# A nanobody against a FeoA-like domain

The starting design was a 122-residue nanobody (VHH) set against a ferrous iron transporter FeoA-like domain-containing protein from Eubacteriales. Nothing was measured in a laboratory: all structures and outcomes were computed.

Target sequence: MTIVDGMIDGTYIVTDISMEGPIMRRLESLGINSGTKLRLMNRKRNGTVIIKVRGTRWAIGKDIAGGILVNPAEGEDANGSN

Starting nanobody: EVQVVESGGGLVQPGGSLRLSCAASGFTLDEDLADIGWYRQAPGNQHERVAIISYFGKTEYPDSVKGRFTISRDNAKNTGYLQMNSLKSEDTAVYYCATRPGISPPDEPDYWGQGTQVTVSS

Predicted structure:
């Protein structure tokens, strides 16, 4: 799944970035790469997603976000307690 | 300083064509993963999006202009274009170019030009 498909306030682990080198380099410079944990904060009407990575929020255009592949992190962080 | 400047507007007869240009400076459309959008506003109306082209080259148009308008980009010139064909009087408006970096702080606004007038009149 991509982060575009995520639930608001959901936590996800990046599994792959299926995009061209310049985009991958920009995401890596922000600390976003395979294995990165991120949270979907909001989704704008124009399709832009707002994510949180290490306490910092970023607005990411819909087409770029559509290339960020993720798995839910729910089993470790969300389900285990309450 | 980030700037966006439109040009190419003018007076044209119905059925005519115009090509608008959107020159960006202070950032690189390609390296900053920018989308380019064209919008218009006629007197008494709200802004209407007439074209968008994503960093990846995907284009979208509303039905009102689909088949008549074509958006493109030339990353080497840091410039977007809107080719407007088969113009109608209903296309008369101020046309604005807006750019949006593909990744930005959430509070950063889109960058808009000052607009260029297009008048279609017989």
């Amino acid at each position: 799944m991509t982060i575009v498909d995520g639930m608001i306030d959901g936590t996800y682990i990046v599994t792959d970035i299926s995009m061209e080198g310049p985009i991958m380099r920009r995401l890596e410079s922000l600390g976003i790469n395979s294995g990165t944990k991120l949270r979907l904060m909001n989704r704008k009407r124009n399709g832009t997603v707002i994510i949180k990575v290490r306490g910092t929020r970023w607005a990411i255009g819909k087409d770029i976000a559509g290339g960020i592949l993720v798995n839910p992190a729910e089993g470790e962080d969300a389900n285990g307690s309450n | 300083e980030v700037q966006v400047v439109e040009s190419g507007g003018g007076l044209v007869q119905p059925g005519g064509s115009l090509r608008l240009s959107c020159a960006a400076s202070g950032f690189t459309l390609d390296e900053d993963l920018a989308d380019i959008g064209w919008y218009r506003q006629a007197p008494g109306n709200q802004h209407e999006r007439v074209a968008i082209i994503s960093y990846f080259g995907k284009t979208e148009y509303p039905d009102s202009v689909k088949g008549r308008f074509t958006i493109s980009r030339d990353n080497a010139k840091n410039t977007g274009y809107l080719q407007m064909n088969s113009l109608k009087s209903e296309d008369t408006a101020v046309y604005y170019c807006a750019t949006r970096p593909g990744i930005s702080p959430p509070d950063e606004p889109d960058y808009w030009g000052q607009g260029t007038q297009v008048t279609v009149s017989s």

Numbering is sequential along each chain, not by an antibody scheme.

All three binding loops touched the target. In CDR1, Leu33 lay against target Ile23, Arg26 and Ile64, and Asp32 formed a salt bridge with that arginine. In CDR2, Tyr55 and Phe56 covered target Ile23, while Ser54 and Lys58 made polar contacts with target Asp63. CDR3 followed a target strand, Gly102 and Ser104 pairing backbone to backbone with target Gly61 and Ala59. Between them, Ile103 nestled among mostly hydrophobic side chains.

## 1. Positions 56, 100 and 106

The variant with p.Phe56Tyr, p.Arg100Ser and p.Pro106Arg was predicted to bind less strongly than the start, which remained the current lead. It could not be placed reliably, so no contacts explain the loss. Pro106 had touched target Ile50 and Arg57, where another arginine might be repelled.

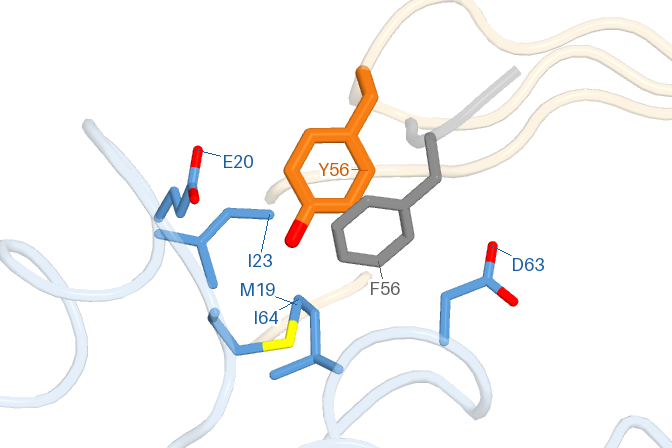
p.Phe56Tyr near target Met19, Ile23 and Asp63, with the old side chain gray, the new orange and target residues blue. In every panel, a dashed line is a polar contact in that particular model; some don't hold up in repeat predictions, and the text doesn't count them.

## 2. Positions 55 and 102

Relative to the current lead, p.Tyr55Trp with p.Gly102Arg was expected to bind worse. Tyr55 had rested on target Ile23, and Gly102 had bonded to target Gly61. Either larger side chain might crowd the interface, but no trustworthy pose emerged.

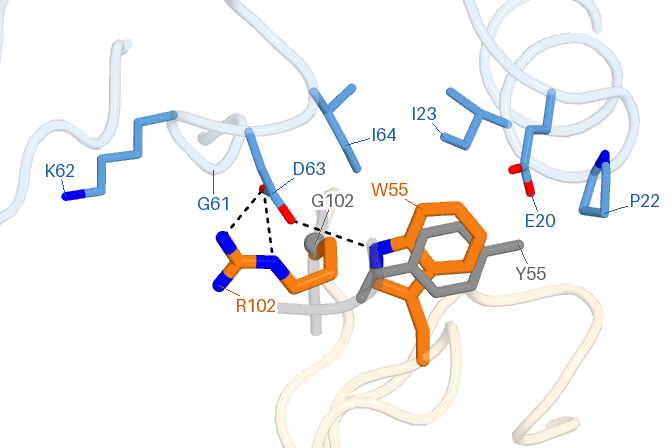
p.Gly102Arg and p.Tyr55Trp near target Gly61 and Ile23.

## 3. Positions 56, 104 and 106

With p.Phe56Val, p.Ser104Trp and p.Pro106Trp, the modelled grip loosened. The variant's placement was uncertain. Valine may have covered target Met19 and Ile23 less well than Phe56, or the tryptophans may have crowded the target strand.

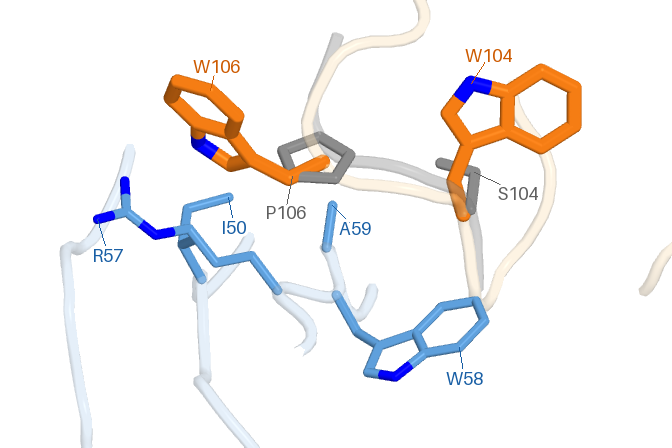
p.Pro106Trp and p.Ser104Trp near target Ile50, Arg57 and Ala59.

## 4. Position 33

In the presence of p.Leu33Phe, predicted binding was enhanced, and this variant became the current lead. The ring kept leucine's contacts with target Ile23 and Arg26 and exchanged target Ile64 for Pro22. A broad aromatic face probably suited this helix, even though binder Ile103 lost touch with target Leu30.

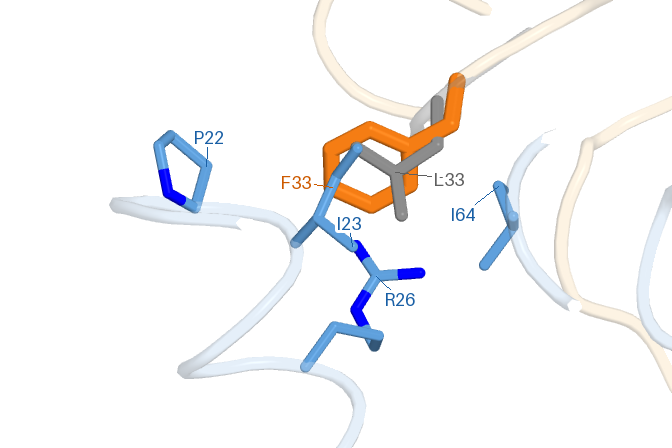
p.Leu33Phe near target Pro22, Ile23 and Arg26.

## 5. Position 33

The p.Phe33Ile variant gave a predicted affinity loss. Isoleucine behaved like the original leucine, touching target Ile23, Arg26 and Ile64 but missing Pro22. Hydrophobicity alone apparently could not replace the ring's shape and reach.

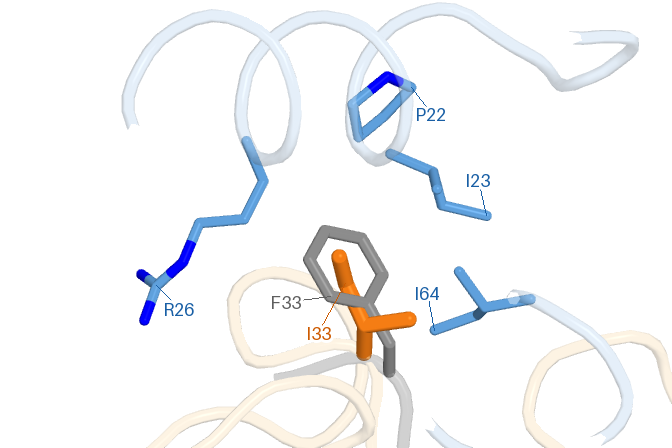
p.Phe33Ile near target Pro22, Ile23 and Ile64.

## 6. Position 106

After p.Pro106Val, the binder was predicted to hold on more loosely than the current lead. Valine kept proline's partners, target Ile50 and Arg57, so local contacts do not explain this. Elsewhere, Phe56 left target Met19, while Asp32 regained a salt bridge with target Arg26.

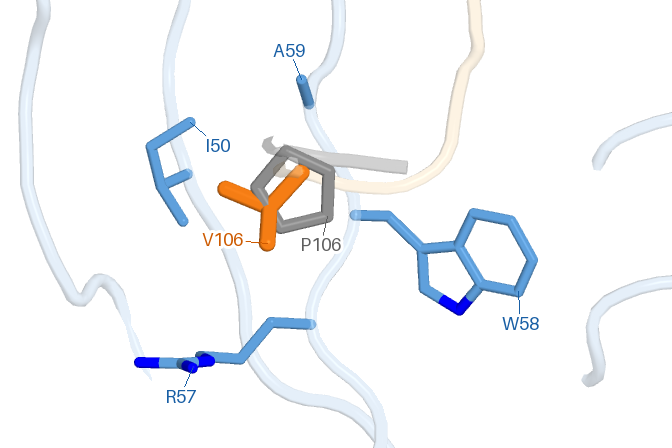
p.Pro106Val near target Ile50 and Arg57.

## 7. Positions 56, 104 and 105

The variant with p.Phe56Tyr, p.Ser104Phe and p.Pro105Thr was computed to bind far less strongly than the current lead. Phe56 had covered target Met19 and Ile23, Ser104 had paired with target Ala59, and Pro105 had leaned on target Trp58. Without a dependable pose, the cause stayed unresolved.

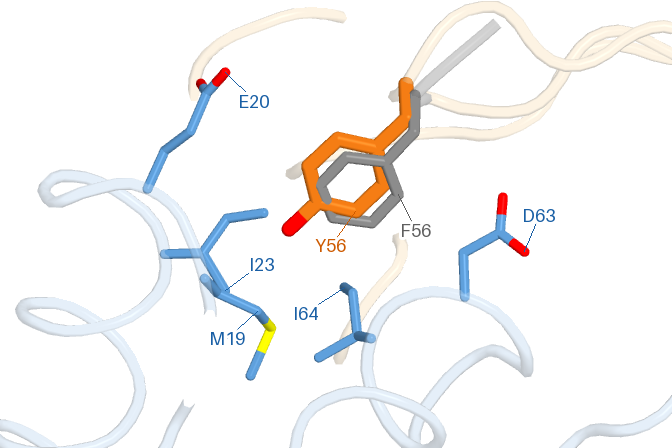
p.Phe56Tyr near target Met19, Ile23 and Ile64.

## 8. Positions 104 and 106

Relative to the current lead, p.Ser104Met with p.Pro106Asp was predicted to bind worse. Met104 preserved the bond to target Ala59, and Asp106 added a salt bridge and backbone bond with target Arg57. However, binder Lys58 approached target Lys62. That repulsion, or the cost of stripping water from aspartate, may have outweighed the gains.

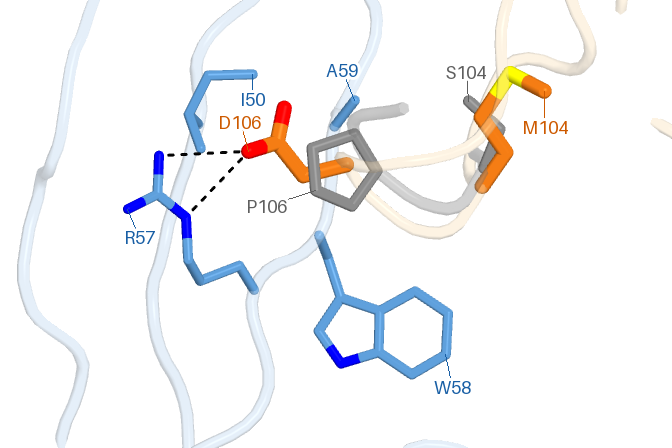
p.Pro106Asp and p.Ser104Met near target Arg57 and Ala59.

## 9. Positions 54, 58 and 106

With p.Ser54Gln, p.Lys58Thr and p.Pro106Ala, the modelled grip tightened, and all three changes were carried forward. Gln54 hydrogen-bonded to the backbone of target Asn46 and Lys62, while Thr58 took over serine's bond to target Asp63. Ala106, which has the amide hydrogen that proline lacks, paired with the backbone of target Arg57 and also touched target Trp58. Asp110 gained a salt bridge with target Lys44. No single change could be credited.

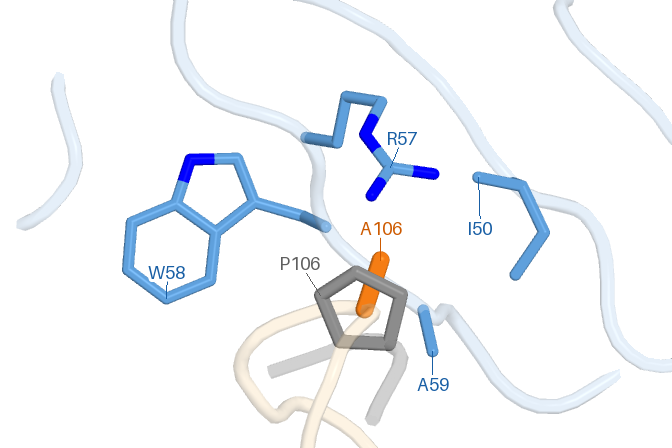
p.Pro106Ala near target Ile50, Arg57 and Trp58.

## 10. Positions 33 and 54

In the presence of p.Phe33Leu and p.Gln54Thr, predicted binding was greatly diminished. Leu33 lost target Pro22 and Arg26, consistent with the earlier preference for phenylalanine. The shorter Thr54 bonded to target Asp63 instead of the backbone of target Asn46 and Lys62, and binder Asp110 lost its salt bridge.

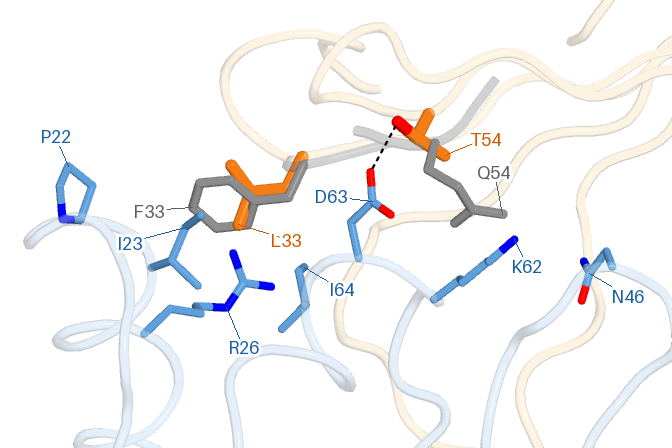
p.Phe33Leu and p.Gln54Thr near target Pro22, Arg26 and Asp63.

## 11. Positions 54 and 105

Combining p.Gln54Tyr and p.Pro105Glu gave a large predicted affinity loss. No reliable placement was found. Tyrosine may have disrupted glutamine's hydrogen bonds, or charged glutamate may have suited target Trp58 less well than proline's nonpolar ring.

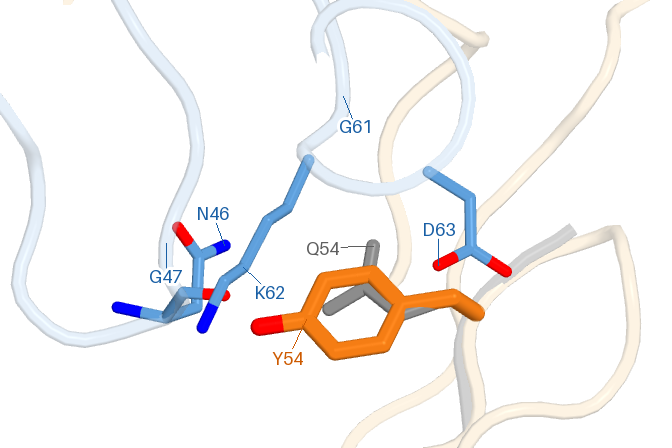
p.Gln54Tyr, laid onto the earlier design's pose, near target Asn46, Lys62 and Asp63.

## 12. Positions 102 and 106

After p.Gly102His and p.Ala106Phe, the binder was expected to hold on far more loosely than the current lead. His102 kept the bond to target Gly61 and added packing there and on target Ile64. Phe106, however, lost alanine's contacts and only grazed target Ala59. The binder shifted, suggesting too much bulk along the strand.

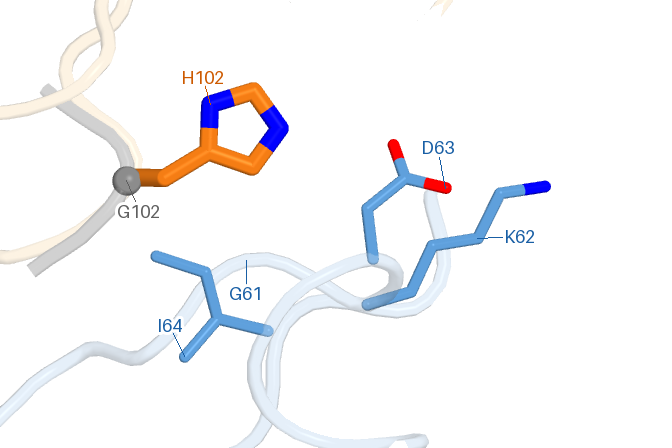
p.Gly102His near target Gly61 and Ile64.

## 13. Positions 54 and 102

The variant with p.Gln54Ser and p.Gly102Pro was predicted to bind far less strongly than the current lead. Its pose was uncertain. Serine lacks glutamine's reach, and proline, rigid and unable to donate a backbone hydrogen bond, may have spoiled the pairing with target Gly61.

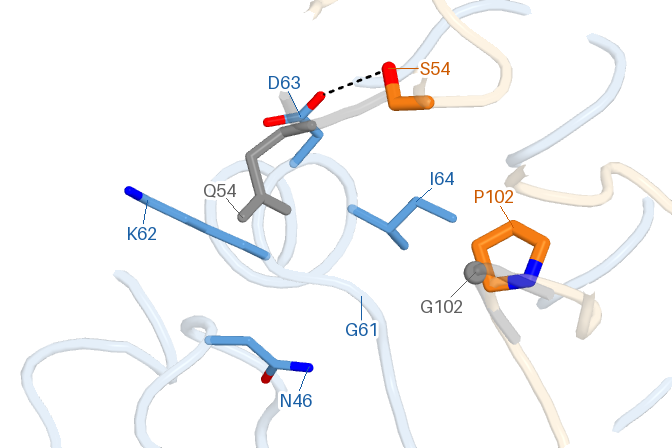
p.Gly102Pro and p.Gln54Ser near target Asn46, Gly61 and Lys62.

## 14. Positions 52 and 100

Relative to the current lead, p.Ile52Gln with p.Arg100Ser was expected to bind about the same, and neither change was kept. Gln52 added a bond to the backbone of target Asn46, and Ser100 removed a positive charge near target Lys44. Gln54 lost its bond to target Lys62, perhaps offsetting these gains.

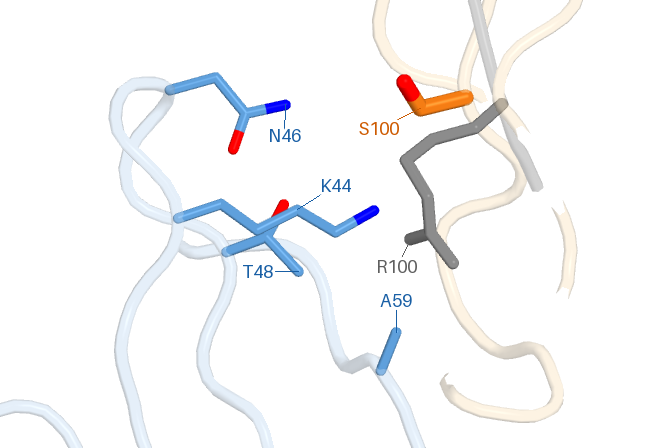
p.Arg100Ser near target Lys44 and Asn46.

## 15. Positions 56 and 100

With p.Phe56Arg and p.Arg100Ala, the computed grip tightened, making this variant the current lead. Arg56 kept the packing against target Met19, Ile23 and Asp63, reached target Ile64, and added a salt bridge with target Glu20 and a bond to the backbone of target Asp63. Arginine's long stem and charged tip plausibly suited this hydrophobic patch with acidic edges. Ala100 made no lasting contact but may have relieved repulsion from target Lys44.

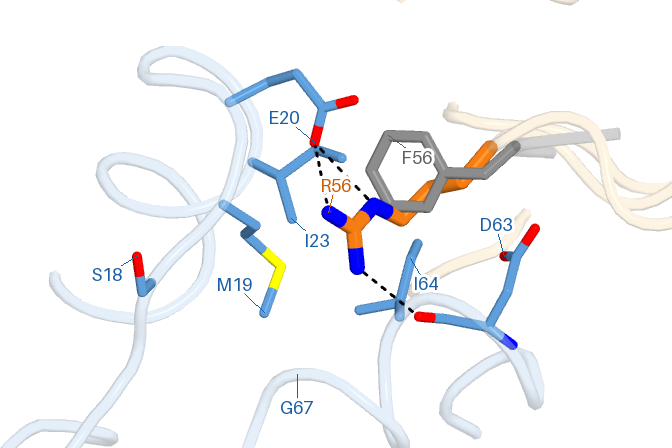
p.Phe56Arg near target Met19, Glu20 and Asp63.

## 16. Position 56

In the presence of p.Arg56Lys, predicted binding was greatly diminished. Lysine stayed on target Asp63 but lost target Met19, Glu20, Ile23 and Ile64. Positive charge alone seemed insufficient: arginine's reach and flat, hydrogen-bonding guanidinium group probably mattered.

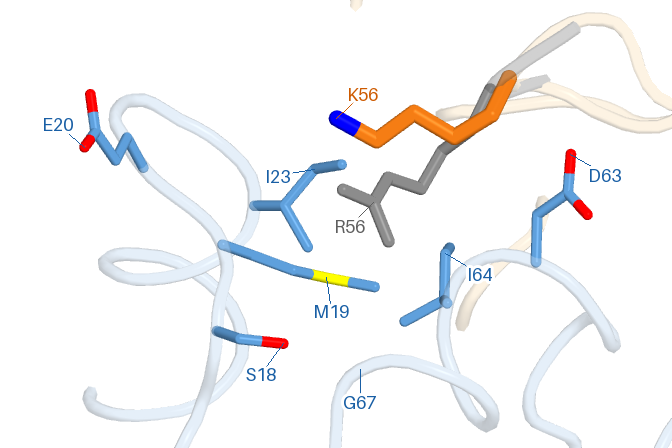
p.Arg56Lys near target Met19, Glu20 and Asp63.

## 17. Positions 55 and 109

Combining p.Tyr55Phe and p.Pro109Tyr gave a predicted affinity loss. Phe55 still lay on target Ile23, and position 109 made no persistent contact before or after. Neighbouring Asp110 lost its salt bridge with target Lys44, possibly because proline had shaped the loop, although the missing hydroxyl at 55 could also have mattered.

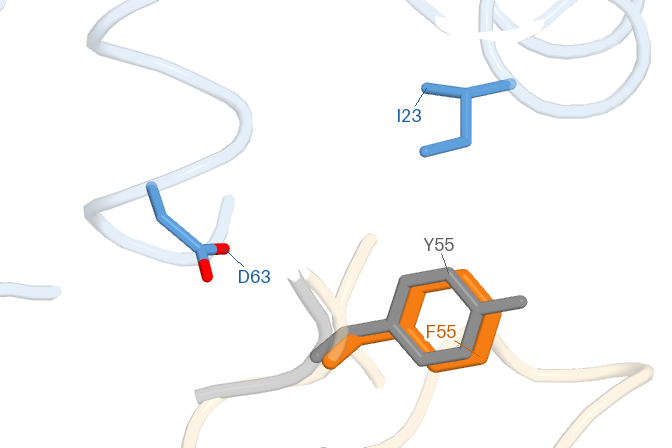
p.Tyr55Phe near target Ile23 and Asp63.

## 18. Positions 28 and 54

After p.Thr28Ser and p.Gln54His, the binder was predicted to hold on more tightly than the current lead, and both changes were kept. Neither residue at 28 engaged the target steadily. His54 lay against target Lys62 and Asp63, as glutamine had, but lacked its bond to the latter's backbone. The contacts do not explain the gain.

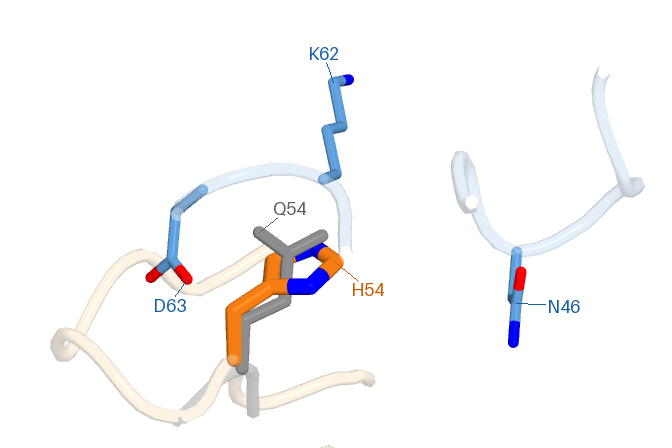
p.Gln54His near target Lys62 and Asp63.

## What the target wants

Variant 18 was the best overall, with a confidently modelled interface and far better predicted binding than the start. It carried p.Thr28Ser, p.Leu33Phe, p.Ser54His, p.Phe56Arg, p.Lys58Thr, p.Arg100Ala and p.Pro106Ala.

Final nanobody: EVQVVESGGGLVQPGGSLRLSCAASGFSLDEDFADIGWYRQAPGNQHERVAIIHYRGTTEYPDSVKGRFTISRDNAKNTGYLQMNSLKSEDTAVYYCATAPGISPADEPDYWGQGTQVTVSS

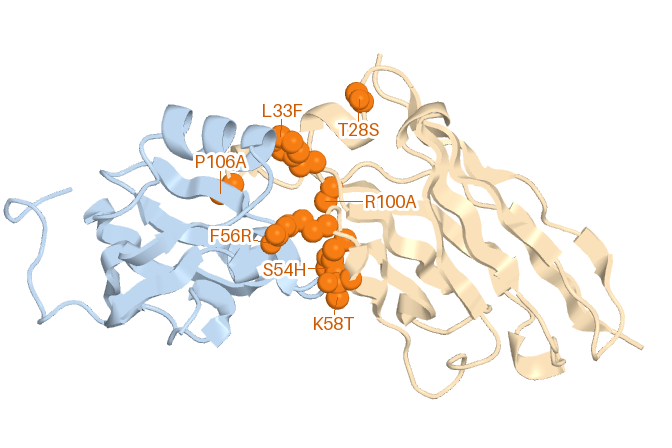
The final complex, target pale blue and binder pale orange, with side chains that differ from the start as orange spheres.

The predictions most clearly favor phenylalanine at binder position 33, against target Pro22, Ile23 and Arg26, and arginine at 56, spanning the hydrophobic patch between target Glu20 and Asp63. Combined changes also support polar His54 and Thr58 beside target Asp63. Near target Lys44, they favor an uncharged residue at 100 and an intact salt bridge from Asp110.

Along the target strand, the predictions favor small residues that pair through their backbones: Gly102, Ser104 and Ala106. Between them, Pro105 and the never-varied Ile103 supplied nonpolar packing.

The predictions disfavor leucine or isoleucine at 33, lysine at 56 and valine at 106. They also argue against bulk at 102, 104 or 106 and against replacing Pro105, though that evidence came from variants with several changes.